# Fitting a minibinder to the strands of a cytoskeletal protein

The surface this binder covers is a stretch of beta strands and connecting loops, where exposed backbone runs beside hydrophobic side chains and several glutamates. It belongs to a polymer-forming cytoskeletal protein from Pelagibius, and the minibinder set against it is 70 residues long.

Target sequence: MAKTFQPRRPVSAVDTALGVRPGAGVLGLAKSEPASQAAEARPEGTLIVGKGIFVKGEIESCLTLVVEGRVEASLAADDLKVRKDGVFGGNAVVETASIAGEFEGDLTVRGLLTIEAGGRVKGTIRYSEIVIQSGGQIRGDVGLIPALVADEDVA

Starting binder: GRVTLELEYRPRDRSYSFSFRAGRMRLRLEITGPDPSVEIPSPRVARAVRRAFAEARRDPGRRIAVSLDN

At the start, the binder's third strand pairs with the target backbone from F54 to E60, and the binder loop that follows reaches toward target L47. Each trial applies a few swaps to the working design, the best one so far. Target residues are labelled as such, and all others are the binder's. Every structure and outcome here is computed, and none has been confirmed by experiment.

## The paired strand and its neighbours

Trial 1 combines R24Y, L29Y and E30D. The backbones of R24 and E30 hydrogen-bond to target S61 and K56 respectively, while L29 rests against target V55, G57 and I59. Computed binding goes down sharply, and no reliable bound arrangement emerges. Tyrosine may be too large and polar for the leucine's place, though the other swaps could share the blame.

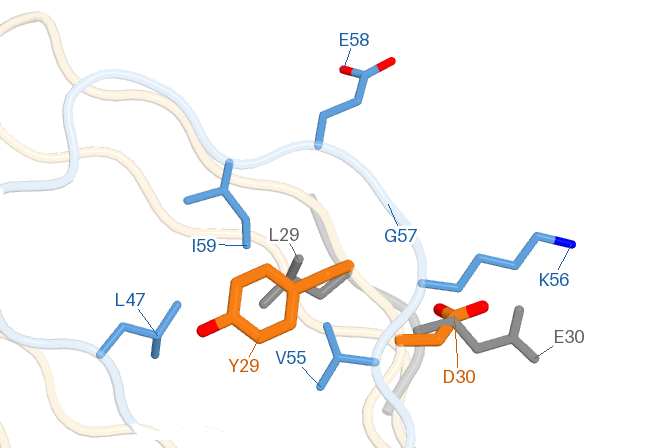
L29Y and E30D on the earlier pose near target V55, K56 and I59, with old side chains gray, new ones orange and target residues blue. Here and below, any dashes link polar atoms that lie close in one sampled model; a bond that most other predictions lack is treated as absent in the text.

In trial 2, R26I replaces a residue that pairs with the backbone of target E60, and I31F replaces one that leans on target V55. The pair is predicted to weaken binding greatly. The binder can no longer be placed with confidence, so crowding by the new ring is only a guess.

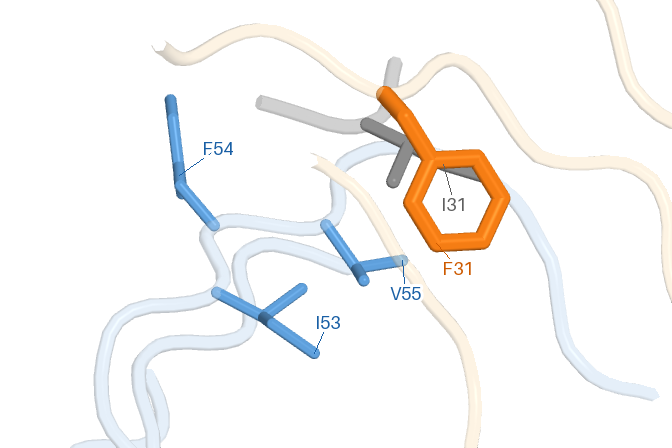
I31F beside target I53, F54 and V55.

Trial 3 makes L29M, P36L and E39P. L29 has its hydrophobic seat, P36 grazes target I53, and E39 forms a salt bridge with target R42. These swaps are expected to hurt. The binder shifts, and all three new residues touch target L47. Losing the salt bridge and position 29's contact with target G57 may outweigh that gain.

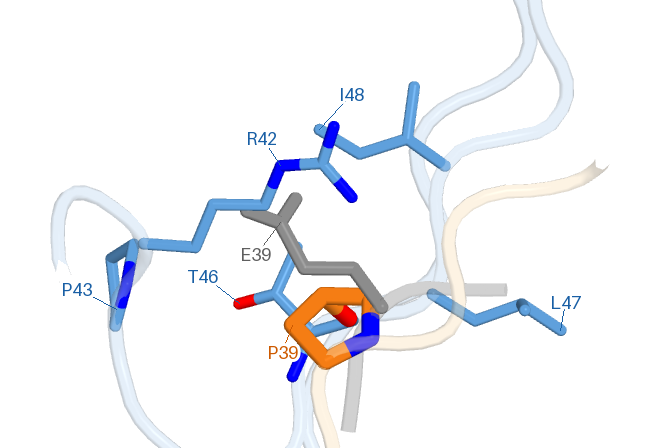
E39P near target R42, T46 and L47, with the old binder laid onto the new pose.

R28W, L29V and G33A make up trial 4. R28 pairs with the backbone of target E58, L29 spans target V55 to I59, and G33 brushes target G52 and I53. The set is computed to be strongly unfavorable, leaving no dependable pose. Valine suits strands in general, but perhaps cannot reproduce leucine's fit here.

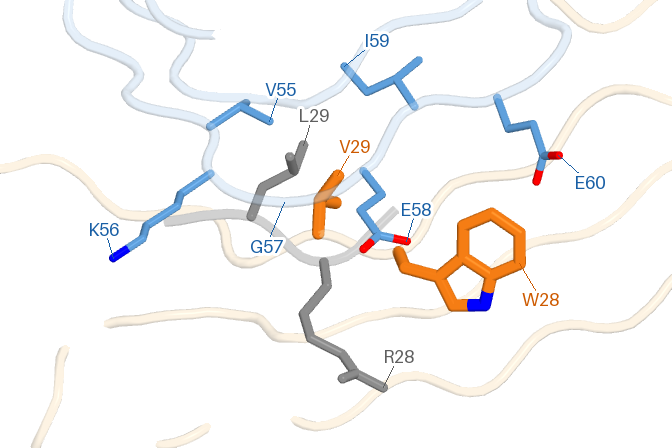
L29V and R28W along target V55 through E60.

Trial 5 tries L29F at that same hydrophobic spot, with P34Q and P36I replacing prolines that lightly touch target I53. Computed binding falls steeply. There is no trustworthy complex to inspect, but the ring may fit poorly, and removing two prolines could loosen the loop.

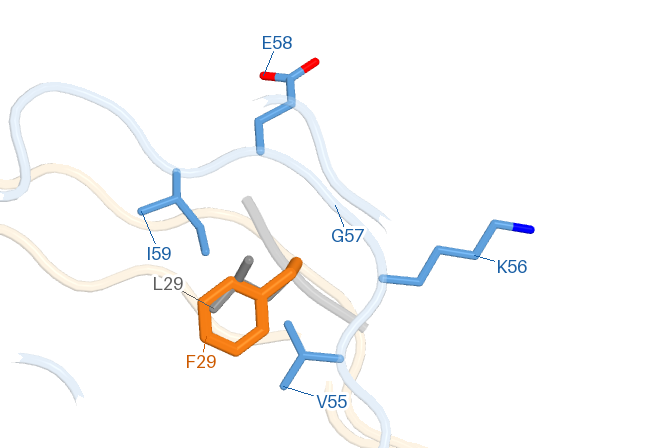
L29F facing target V55, G57 and I59.

Trial 6 pairs L27K with P41I. L27 sits against target I59, and P41 against target E44 and G45. This is expected to hurt badly, and the binder's position again becomes uncertain. One plausible cost is putting a charged lysine where leucine covers a nonpolar surface.

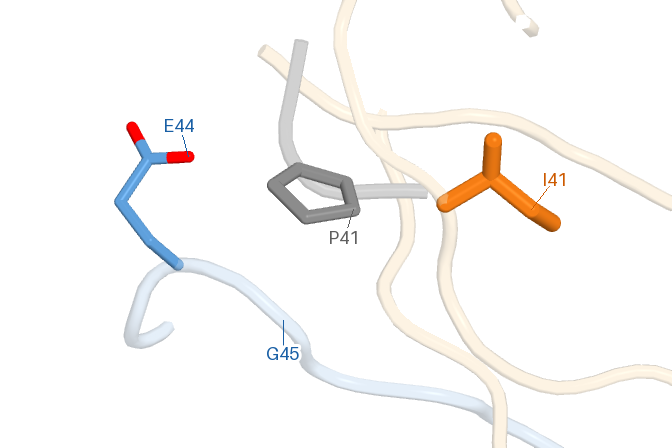
P41I on the earlier pose, next to target E44 and G45.

## The ends of the strand

Trial 7 brings M25H and T32R. M25 contacts target C62, while T32 both pairs with the backbone of target F54 and nestles against that residue. The swaps are predicted to weaken binding. In a shifted pose, H25 hydrogen-bonds to target S61, R24 loses its own bond there, and R32 keeps only the backbone pairing. The new polar contacts may be a poor trade for methionine's packing.

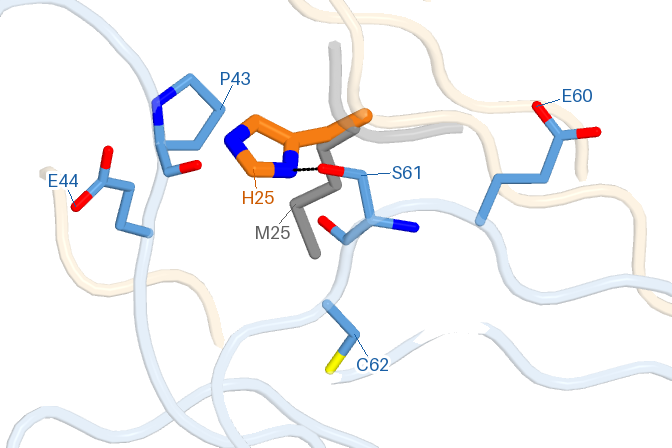
M25H near target S61 and C62, with the old binder laid onto the new pose.

Trial 8 brings L5I, A22R and T32S. Neither L5 nor A22 touches the target consistently, and T32 lies against target F54. Computed binding goes up sharply, and all three swaps enter the working design.

R22 now reaches target E44 and hydrogen-bonds to its backbone, while S32 stays paired with target F54 and I5 makes no lasting contact. The binder also shifts, so that L27 meets target L47 and E39 pairs with the backbone of target I48. This added grip on another target strand probably helps, but no single swap can be credited.

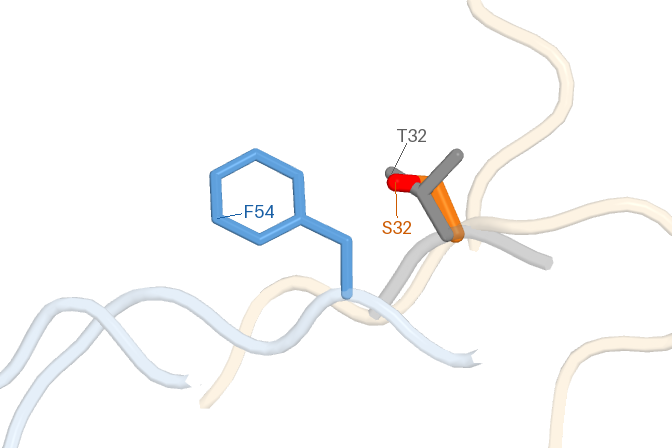
T32S beside target F54.

Trial 9 makes R24E and I31V. R24 now only skims target E60 and S61, and I31 rests on target V55. The pair is predicted to strengthen binding and is carried forward. E24 and V31 keep much the same contacts as the residues they replace, so the contacts do not explain the gain.

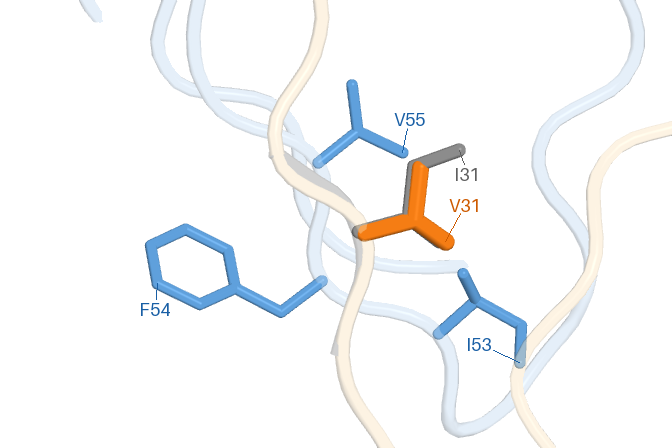
I31V alongside target I53, F54 and V55.

In trial 10, E24K and P36I alter two light contacts, the first with target E60 and S61, the second with target I53. The combination is computed to be highly unfavorable. The backbone of K24 bonds to target S61, and I36 remains marginal. Elsewhere, E39 loses its pairing with target I48, P41 leaves that residue, and I40 leaves target E44. A loosened loop is the likely cost.

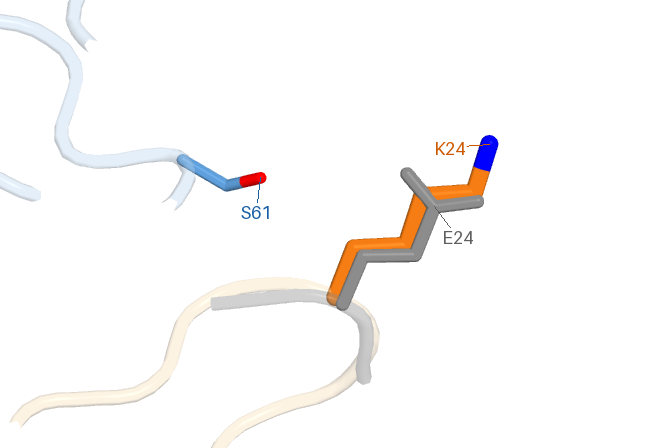
E24K near target S61, with the old binder laid onto the new pose.

## The strand's middle and the adjoining loop

Trial 11 changes three consecutive residues with L27I, R28N and L29W. The two leucines cover target L47, V55, G57 and I59, and R28 now has a salt bridge to target E58 as well as backbone pairing. Computed binding drops a long way, with no convincing pose left. Asparagine lacks the charge for that bridge, and tryptophan may not fit.

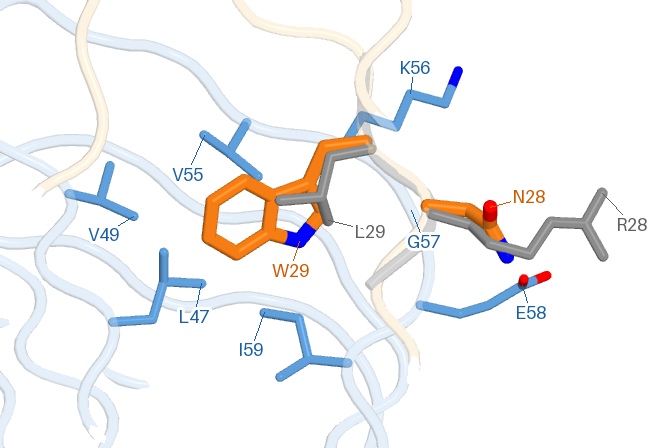
L29W and R28N on the earlier pose, near target V55, E58 and I59.

Trial 12 consists of E24Q, V38I and E39Q. E24 skims target E60 and S61, V38 contacts target L47, and E39 pairs with target I48. The swaps are expected to hurt considerably. I38 and Q39 preserve their contacts, and the Q24 backbone bonds to target S61. Yet I40, P41 and S42 lose their hold on target E44, I48 and P43 respectively, suggesting that even conservative swaps can unsettle the loop.

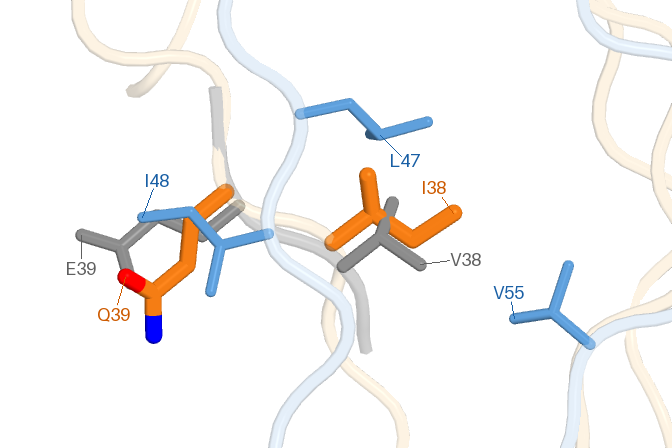
E39Q and V38I by target L47, I48 and V55.

Trial 13 applies V38P and I40L to residues that touch target L47 and E44 respectively. Binding is predicted to weaken markedly. P38 still meets target L47, but L40 only brushes target T46 and L47. Although P34 gains target G52, P41 loses target I48 and S42 loses target E44. The beta-branched valine and isoleucine may help keep this loop extended along the target.

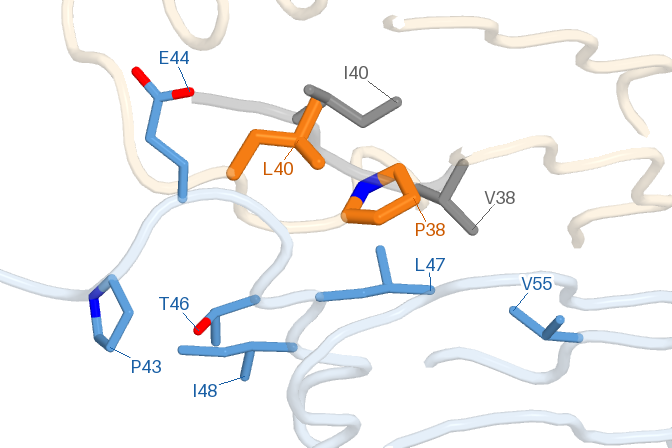
I40L and V38P near target E44, T46 and L47.

For trial 14, the swaps are L27F and I40E. L27 bridges target L47 and I59, and I40 lies on target E44. Computed binding goes far down. F27 reaches target C62 as well, but the pose moves, E39 loses its pairing with target I48, and P41 comes off target T46 and I48. E40 hardly meets target E44. Either the ring's bulk or repulsion between the glutamates could displace the loop.

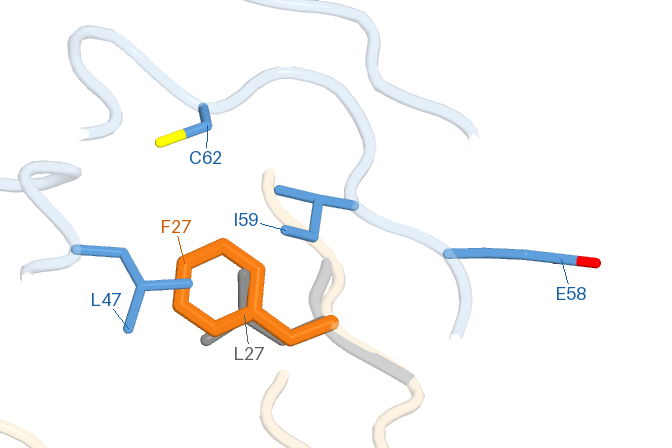
L27F among target L47, I59 and C62, with the old binder laid onto the new pose.

## Around target E44

Trial 15 combines R22A, S37V and S42D. R22 contacts target E44, S37 grazes target I53, and S42 touches target P43 and E44. The set is computed to be unfavorable. A22 has no consistent contact, V37 stays peripheral, and D42 gains a backbone bond with target P43. Removing a positive charge and adding a negative one near target E44 may cost more than that bond returns.

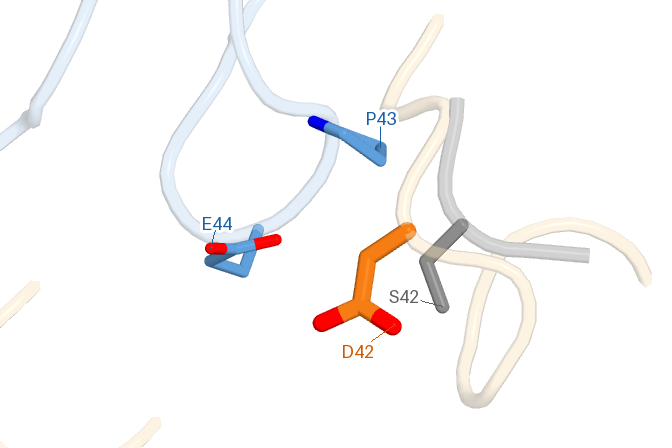
S42D beside target P43 and E44.

## Around target I59

Trial 16 makes R26Y, L27V and E39K. R26 pairs with target E60, L27 covers target L47 and I59, and E39 both pairs with and rests against target I48. Together they are expected to hurt a great deal. The backbone bonds survive, V27 keeps both partners, and I40 gains target L47, but K39 no longer packs against target I48. These modest changes do not clearly explain so large a drop.

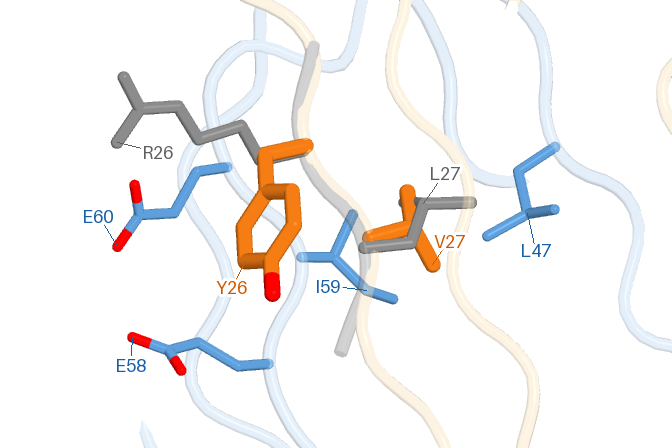
L27V and R26Y near target L47, I59 and E60.

Trial 17 pairs E24W with L29I. E24 lightly touches target E60 and S61, and L29 sits on target V55, G57 and I59. The pair is predicted to weaken binding severely. I29 keeps the same partners, and the W24 backbone bonds to target S61. The contacts offer no clear cause, though isoleucine's different branching or the lost charge at position 24 could matter.

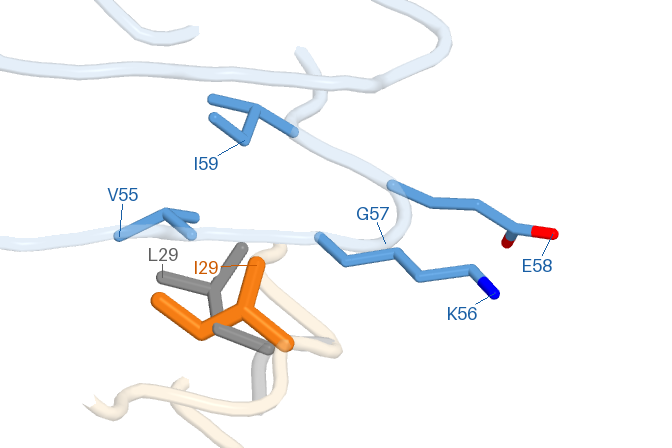
L29I facing target V55, G57 and I59, with the old binder laid onto the new pose.

## The whole interface

The best design is the one from trial 9, which carries L5I, A22R, R24E, I31V and T32S. Its computed binding is far above that of the start, and its interface is predicted with confidence.

Final binder: GRVTIELEYRPRDRSYSFSFRRGEMRLRLEVSGPDPSVEIPSPRVARAVRRAFAEARRDPGRRIAVSLDN

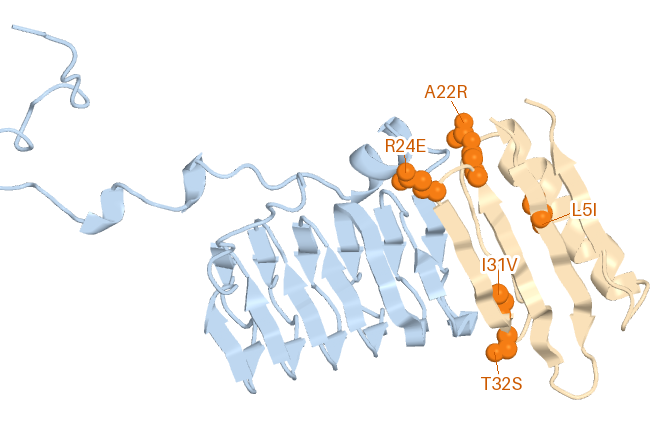
The final complex, with the target pale blue, the binder pale orange and side chains that differ from the start as orange spheres.

The predictions favor a binder that lays a strand alongside the target's. R26, R28, E30 and S32 pair with the backbone of target E60, E58, K56 and F54, and the positive charge of R28 adds a salt bridge. Between them, nonpolar M25, L27, L29 and V31 cover the patch around target C62, I59, L47 and V55. Leucine is the safest choice at 27 and 29: every variant replacing either fares worse, although each carries other swaps too. Aromatic rings at 29 or 31 and lysine at 27 are best avoided, since they appear only in designs with no reliable pose.

The predictions also favor a second grip from the loop, with V38 on target L47, E39 paired to target I48, and I40, P41 and S42 lying along target P43 to I48. Beta-branched, nonpolar residues appear to suit 38 and 40. Near target E44, the preferred arrangement has a long, positive side chain at 22 and no added acid at 40 or 42. Glutamate at 24 accompanies the best result, for reasons the contacts leave open. Above all, the predictions favor keeping strand and loop seated together over gaining an extra contact that pulls the loop away.